# Reading an antibody interface with the ParE toxin

Our target was an archaeal ParE toxin from the type II toxin-antitoxin system parDE: MTYKAFFTPTFEKQLKQAKKKDKTLSDRLKKSIKKVCENHEAGKPLKHDLKGTRRIHLNPFVLVYSIEGETVAFHYYEHHDKAY

Our starting binder was this antibody Fv: VH: DVQLQESGPSLVKPSQTLSLTCSVTGDTTWYSYRSWIRKFPGNRLEYMGYVWYLGSTYYNPSLKSRISITRDTSKNQYYLDLNSVTTEDTATYYCANTRNGYWGQGTLVTVSA VL: DIVLTQSPATLSVTPGNSVSLSCRASQSVSNYLHWYQQKSHESPRLLIKFASTLQSGIPSRFSGSGSGTDFTLSINSVETEDFGMYFCQQSYTQSDTFGGGTKLEIK

Computed backbone of the complex, before any changes:
């Protein structure tokens, strides 16, 4: 079952910036978002997470999301050094 | 400056396919959803389904055997096909981007012999 | 399938008075509940998103509250332009559903 994507304001801003500045990153984000919506458990739970957020690696970045009902809420991506 | 506009026939005969087009201007984001919603006489709203810019679809189970929602991203157009219509499909049909709360003006489609 | 029940079906009010409209969900929708206004011959207009966030361009006399299953749209000091239909909508599931609406009319 494919879940619907919801983008937080933070993530939406990041997507707009990536589209303008880095087409390769934008395309990789597109693929990762589609993959997560098709399999919402593809990412691993964040260590010490209280609310069931998950991450999927997009080297050198980490894409952070959560599952809310039948929706995948994408929160942000950031460089993996900052995510840990 | 995002505009959504529905177009298509205002009269369709029973058993035919109802086909509508949603033309979108001003919004070229690849992560958007386009929903089709209809309002029956008596003001009841029914969510029909969506197509994602990336291609995935969802159809209301009550319509699943009759509905198809497709898109042409090069034209920024989104299409609704509803097969085998009856007079109970008479409604005002809207396309919408529910994330931003933006709806087209709606188009009344009457199904009548 | 999440059923949204709006009450009352019709609400008559004198301009200047305040009103509250109720939307109850058959199961929790968290804060994925949105409010729309629709006037005759117009498209629906988003007022409140995610239970309580006022949409840009909407007058501050509109506010929303609630979470889970019980939600309220409040209009402080109703103006004549506010009469029309009000719908709640949930987006917690793939199949968004709508309430039956509340008609706000002049008393």
């Amino acid at each position: 079952m494919t879940y619907k994507a919801f983008f937080t304001p933070t993530f939406e801003k990041q997507l707009k910036q990536a589209k303008k500045k880095d087409k390769t990153l934008s395309d990789r984000l597109k693929k990762s978002i589609k993959k997560v919506c098709e399999n919402h458990e593809a990412g691993k739970p964040l260590k010490h997470d209280l609310k069931g957020t998950r991450r999927i690696h997009l080297n050198p970045f980490v894409l952070v999301y959560s599952i809310e009902g039948e929706t995948v809420a994408f929160h942000y991506y950031e460089h993996h050094d900052k995510a840990y | 400056d995002v505009q959504l506009q529905e177009s298509g026939p205002s009269l369709v005969k029973p058993s035919q396919t109802l086909s509508l087009t949603c033309s979108v201007t001003g919004d070229t984001t690849w992560y958007s959803y386009r929903s089709w919603i209809r309002k029956f006489p008596g003001n009841r709203l029914e969510y029909m389904g969506y197509v994602w810019y990336l291609g995935s679809t969802y159809y209301n189970p009550s319509l699943k055997s009759r509905i198809s929602i497709t898109r042409d991203t090069s034209k920024n157009q989104y299409y609704l096909d509803l097969n085998s219509v009856t007079t109970e499909d008479t409604a005002t049909y809207y396309c919408a981007n529910t994330r931003n709360g933006y709806w087209g003006q709606g188009t009344l489609v009457t199904v009548s012999a | 399938d999440i059923v949204l029940t709006q009450s009352p079906a019709t609400l008559s009010v004198t301009p200047g008075n305040s009103v509250s409209l109720s939307c109850r969900a058959s199961q929790s929708v968290s804060n994925y509940l949105h409010w729309y206004q629709q006037k005759s011959h117009e498209s629906p207009r988003l007022l409140i998103k995610f239970a309580s966030t006022l949409q840009s361009g909407i007058p501050s006399r509109f506010s929303g509250s609630g979470s889970g299953t019980d939600f309220t749209l409040s209009i402080n000091s109703v103006e004549t332009e506010d009469f029309g239909m009000y719908f709640c909508q949930q987006s917690y599931t793939q199949s968004d559903t709508f309430g039956g609406g509340t008609k706000l009319e002049i008393k």

The site had two parts. Target strands and loops offered K4, A5, F6, F7 and the stretch from E68 to T71, while helices presented residues including E12, L15, K19, K30, I33, K34 and C37. The heavy chain reached across helices and strand, and the light chain met strands and loops.

Every structure here, and every verdict on binding, came from calculation and not from experiment. Binder residues are marked heavy or light and numbered sequentially along each chain. Each round modified the best design so far, which we will call the reference.

## Round 1: heavy Y31A / light D96H

We began with a replacement in each chain. Heavy Y31 rested against target F7, E12 and L15, and light D96 formed a salt bridge with target K4.

Predicted binding was reduced, and the variant could not be placed reliably. Losing the ring, the negative charge or both could have been responsible.

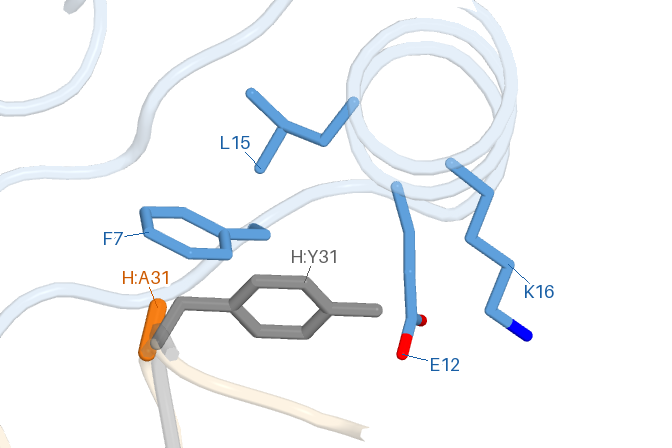
Heavy Y31A is laid onto the earlier pose, with the old side chain gray, the new one orange, and target F7, E12, L15 and K16 blue. Only one of the repeated predictions is pictured each time, with dashes for its possible hydrogen bonds; a bond that most other predictions lack is treated as absent in the text.

## Round 2: heavy W52E

Heavy W52, exchanged here for glutamate, spanned target A5 on the strand and I33 and C37 on a helix.

The calculation disfavored this replacement and gave no dependable pose. A charged group was probably a poor substitute for a broad ring on this nonpolar patch.

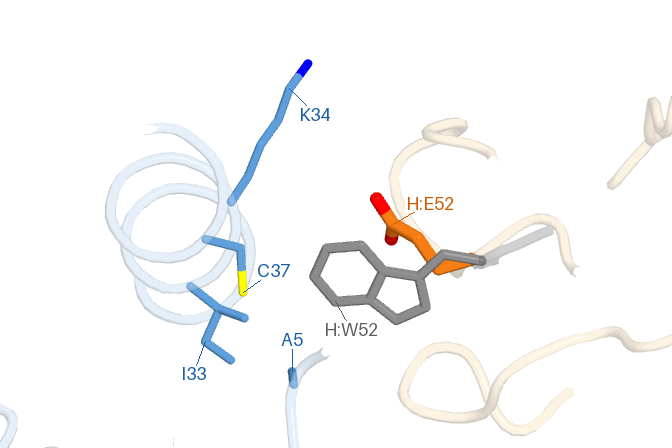
Heavy W52E is shown with target A5, I33, K34 and C37.

## Round 3: heavy W52I / light T93K

What about isoleucine on that same patch? It came with lysine at light T93, which lay against target E70.

The pair was computed to be unfavorable, leaving the binding geometry uncertain. Perhaps hydrophobicity alone could not replace the reach of tryptophan, although the lysine may also have contributed.

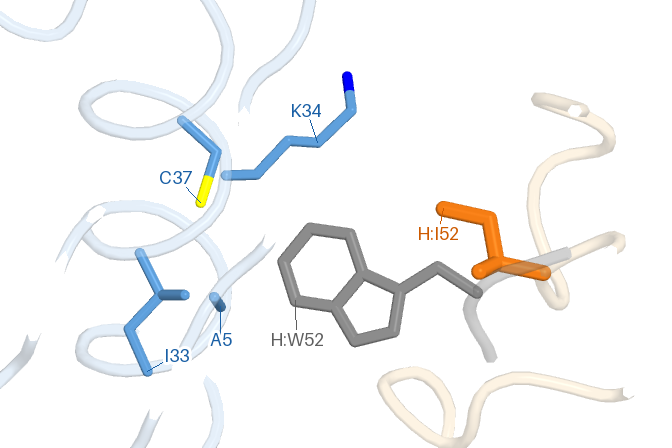
Heavy W52I appears beside target A5, I33, K34 and C37.

## Round 4: light Q94N

Next, light Q94 was shortened by one carbon. It had touched target M1 and E70, hydrogen-bonded to the target backbone at T2, and used its own backbone to bond with E70.

Predicted binding was essentially unchanged, so the reference stayed. Asparagine kept those hydrogen bonds and added one to the backbone of target K4, but lost the packing. Elsewhere, heavy L54 reached target K34. The gains and losses may have cancelled.

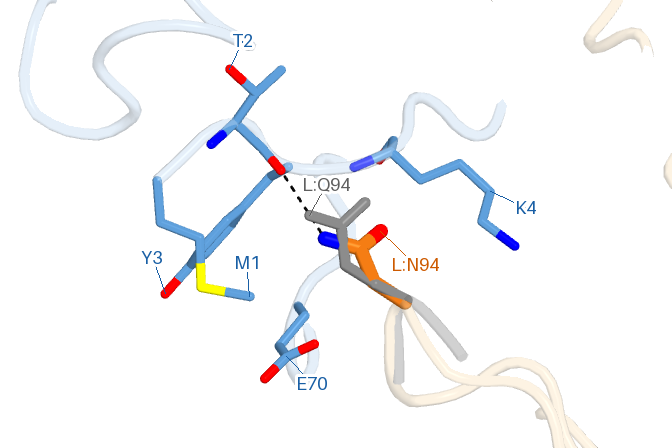
Light Q94N is drawn with target M1, T2, Y3, K4 and E70.

## Round 5: heavy T98I

Heavy T98, in CDR-H3, had no persistent contact with the target when it was switched to isoleucine.

The calculation was indifferent, and the replacement was not kept. Isoleucine did not engage the target either, which likely explains the result, although light Q94 lost touch with target M1.

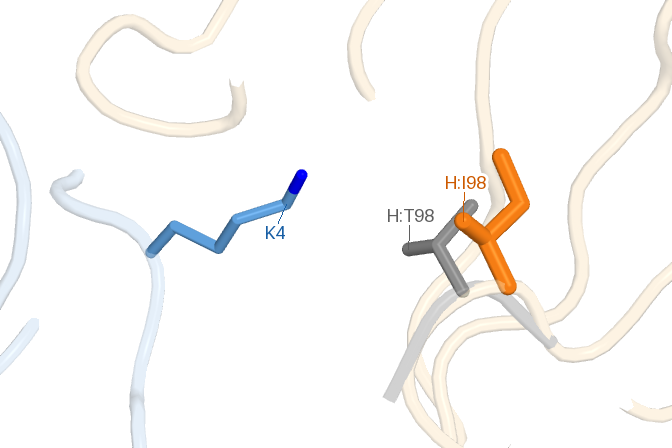
Heavy T98I is shown with target K4.

## Round 6: heavy Y31F/Y50F

Here two tyrosines lost their hydroxyls: heavy Y31, against target F7, E12 and L15, and heavy Y50, against target K4.

This was computed to be unfavorable, and no trustworthy pose emerged. At least one hydroxyl seemed to matter, but the starting contacts did not show why.

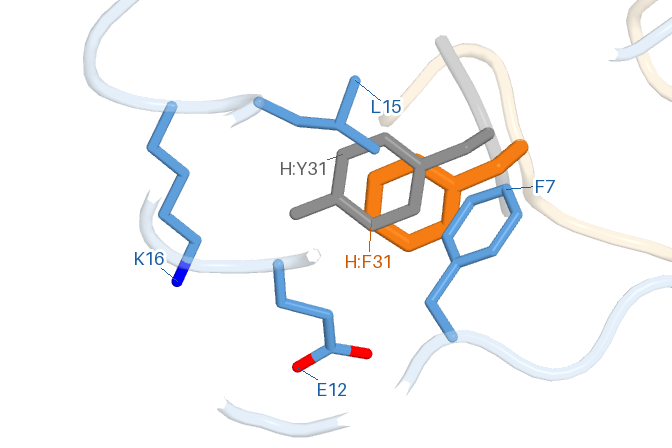
Heavy Y31F appears with target F7, E12, L15 and K16.

## Round 7: heavy W30Q

Glutamine took the place of heavy W30, which lay across target L15, K30 and I33.

Predicted binding was reduced, with no convincing arrangement of the complex. The smaller, polar side chain presumably could not cover this largely aliphatic helical surface.

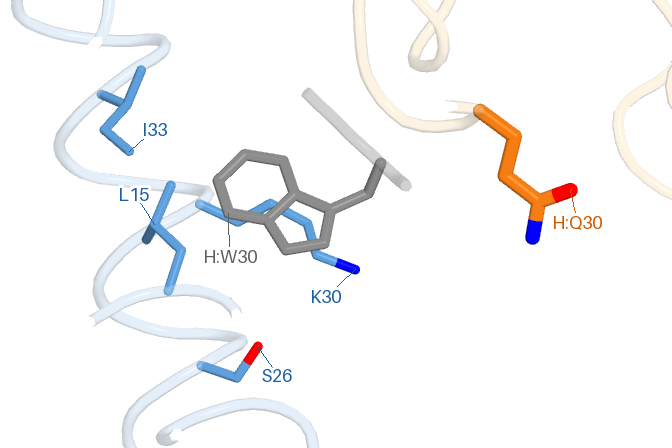
Heavy W30Q is laid onto the earlier pose beside target L15, S26, K30 and I33.

## Round 8: light S91N/Y92G

In CDR-L3, light S91 only grazed target T71. Light Y92 leaned on target E68 and G69 and shared a backbone hydrogen bond with E70.

Replacing them with asparagine and glycine left predicted binding about unchanged, and neither was retained. Light N91 and Y32 now met target F6, and the glycine backbone bonded to target T71. Meanwhile, the tyrosine's packing vanished, the loop lost contacts with target E70, and heavy L54 left target K30. Apparently one set of contacts could stand in for another.

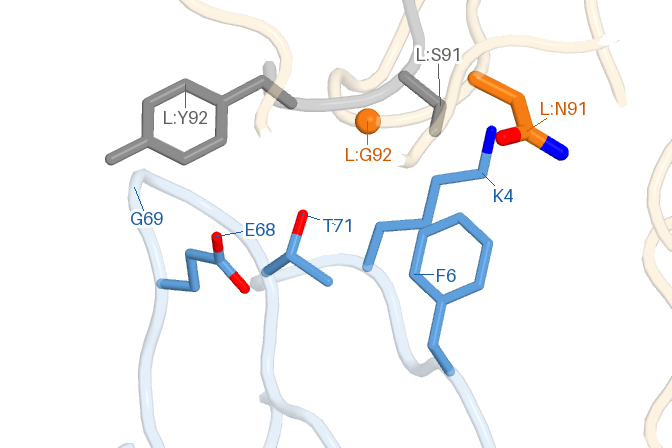
Light S91N/Y92G is drawn with target K4, F6, E68, G69 and T71.

## Round 9: light Q94I/D96I

Isoleucines replaced light Q94, which contacted target M1, T2 and E70, and light D96, the charged partner of target K4.

The pair was disfavored by the calculation, and its pose was unresolved. Nonpolar side chains could supply neither the hydrogen bond to target T2 nor the salt bridge, a plausible cost. The starting design was still the reference.

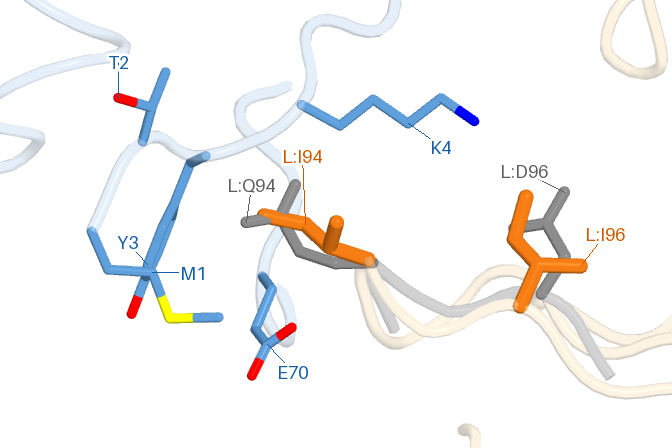
Light Q94I/D96I is shown with target M1, T2, Y3, K4 and E70.

## Round 10: heavy L54D

Heavy L54, in CDR-H2, sat against target K30. This round made it aspartate.

Predicted binding was greatly improved, and the variant became the reference. Heavy D54 lay against target K34 and formed a salt bridge with it. Heavy Y53 also gained a hydrogen bond to the backbone of target K30, while light Q94 left target M1. The gain belonged to this single replacement, most likely because a carboxylate suited the nearby lysine.

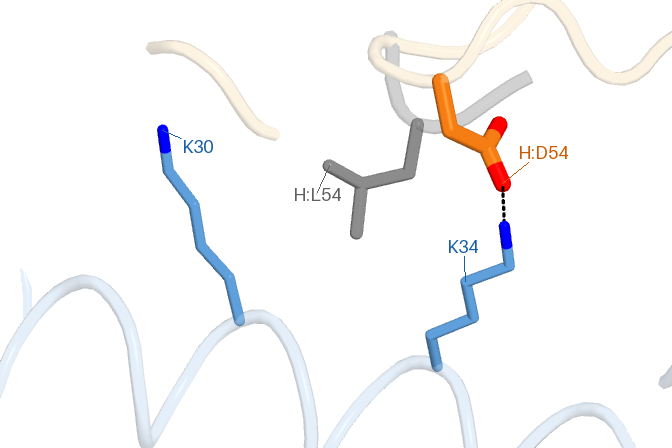
Heavy L54D appears with target K30 and K34.

## Round 11: heavy Y31W/R99Q

Heavy Y31, on target F7, E12 and L15, became tryptophan. Glutamine replaced heavy R99, which touched target F6, bonded to the F7 backbone and made a salt bridge with E12.

The calculation favored the pair, and both were carried forward. Heavy W31 kept the tyrosine's partners, reached target K16 and hydrogen-bonded to E12. Heavy Q99 stayed on target F6 and bonded to the A5 backbone.

Heavy N100 and T28 gained hydrogen bonds to target E12 and K19, respectively, while losses included heavy W30's contact with target L15 and heavy Y53's backbone bond. The larger ring and new bonds may have outweighed the lost salt bridge, but neither replacement was tested alone.

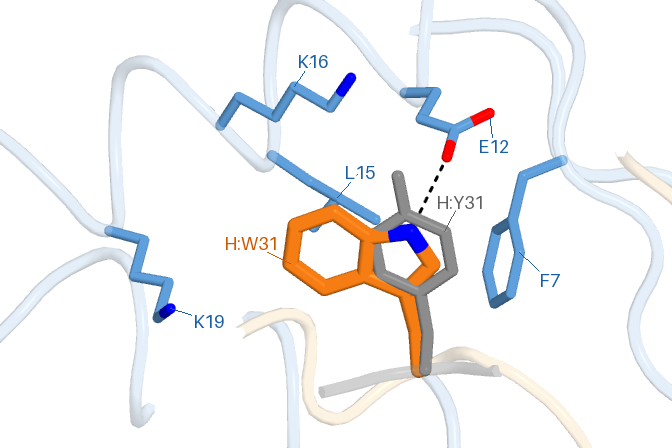
Heavy Y31W is drawn with target F7, E12, L15, K16 and K19.

## Round 12: heavy Y33L/D54Y

Heavy Y33 lay on target K4 and A5 and hydrogen-bonded to the A5 backbone, while heavy D54 paired with target K34. They became leucine and tyrosine.

Predicted binding was sharply reduced. Heavy L33 kept only the contact with target K4, and heavy Y54 touched target K34 without a salt bridge. Heavy W30 regained target L15, and heavy Y53 bonded to the target backbone at K30 and K34, but these gains apparently could not offset the lost polar anchors.

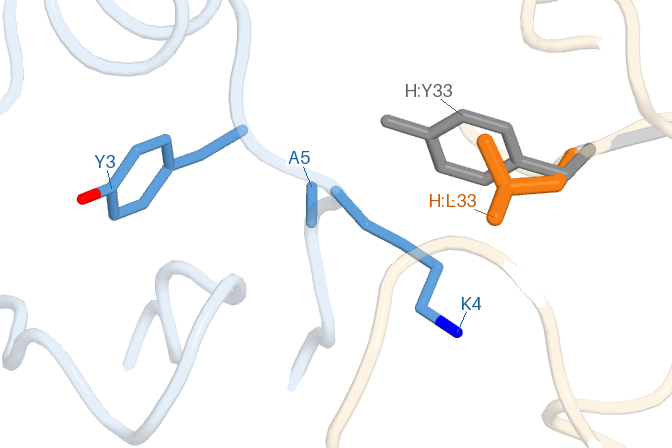
Heavy Y33L is shown with target Y3, K4 and A5.

## Round 13: heavy Y33F/D54R

The same partners of target A5 and K34 were then replaced by phenylalanine and arginine.

This combination was computed to be strongly unfavorable, with no reliable pose to inspect. Phenylalanine lacked the hydroxyl for the backbone bond, and arginine would have put a positive charge near target K34. Either could have hurt, and the reference stood.

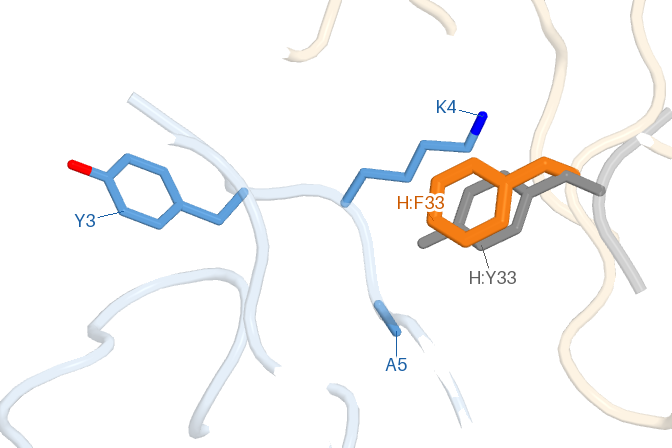
Heavy Y33F is laid onto the earlier pose with target Y3, K4 and A5.

## Round 14: heavy S56T/N100K

Heavy S56, with no lasting target contact, became threonine. Heavy N100, which hydrogen-bonded to target E12, became lysine.

Predicted binding was improved, giving us a new reference. Heavy T56 hydrogen-bonded to target K34, and heavy K100 formed a salt bridge with target E12. Heavy W52 traded target I33 for K34, and heavy Q99 left target F6. Either new polar contact may have helped, and the second restored the positive partner that target E12 had lost in round 11.

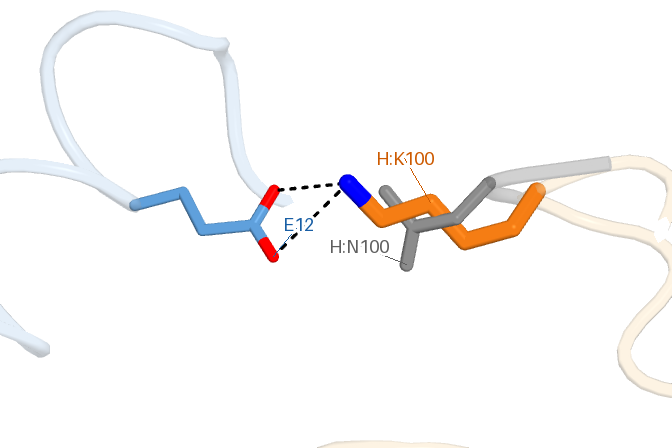
Heavy N100K appears with target E12.

## Round 15: heavy Y53D

Heavy Y53 rested on target K30, and this replacement offered that lysine an aspartate.

The calculation strongly disfavored it, so it was dropped. A salt bridge to target K30 did form, and heavy W30 and W31 gained contacts. However, heavy W52 lost target A5 and C37, and heavy T28 lost its backbone bond to target K19. The charge pair seemingly came at the price of disturbing the wider fit.

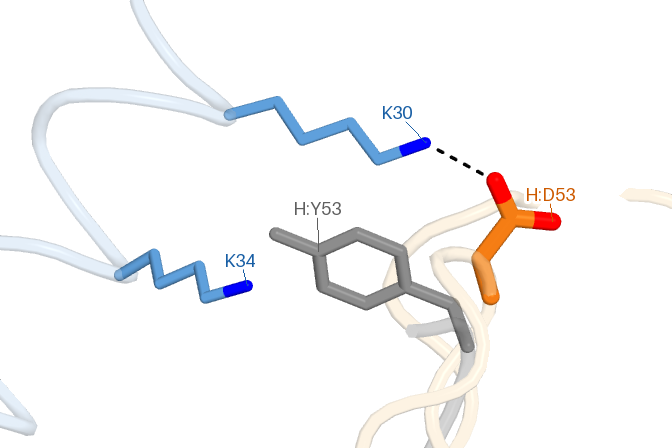
Heavy Y53D is drawn with target K30 and K34.

## Heavy Y31W/L54D/S56T/R99Q/N100K

The best design overall was the reference from round 14, with a confidently modelled interface and predicted binding greatly improved over the start. Its light chain was unchanged.

Its sequence was: VH: DVQLQESGPSLVKPSQTLSLTCSVTGDTTWWSYRSWIRKFPGNRLEYMGYVWYDGTTYYNPSLKSRISITRDTSKNQYYLDLNSVTTEDTATYYCANTQKGYWGQGTLVTVSA VL: DIVLTQSPATLSVTPGNSVSLSCRASQSVSNYLHWYQQKSHESPRLLIKFASTLQSGIPSRFSGSGSGTDFTLSINSVETEDFGMYFCQQSYTQSDTFGGGTKLEIK

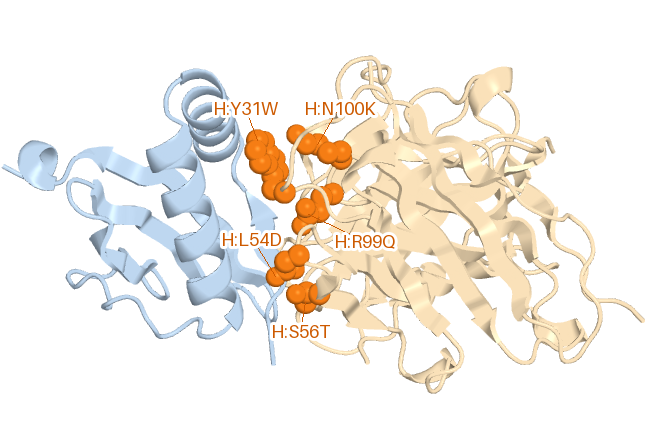
The whole final complex shows the target in pale blue, the binder in pale orange, and side chains that differ from the start as orange spheres.

So what did this target want? The predictions favored broad aromatic side chains on its nonpolar patches: tryptophan at heavy 30 and 52 and, as part of a paired change, at heavy 31. Along the strand, they favored designs with hydrogen bonds to exposed target backbone, from heavy Y33 and Q99 to A5 and from an amide at light 94 to T2.

They also favored well-placed opposite charges. Aspartate at heavy 54, facing target K34, had the clearest support, with heavy T56 bonding to the same lysine. Heavy K100 opposite target E12, and light D96 and heavy Y50 at target K4, were supported only by paired replacements. Heavy 98 and light 91 and 92 tolerated the changes tried.

The predictions argued against shrinking the heavy-chain aromatics, removing their hydroxyls or giving up the acids that faced target lysines. Even a new salt bridge was a poor trade at heavy 53, where they favored keeping tyrosine against target K30.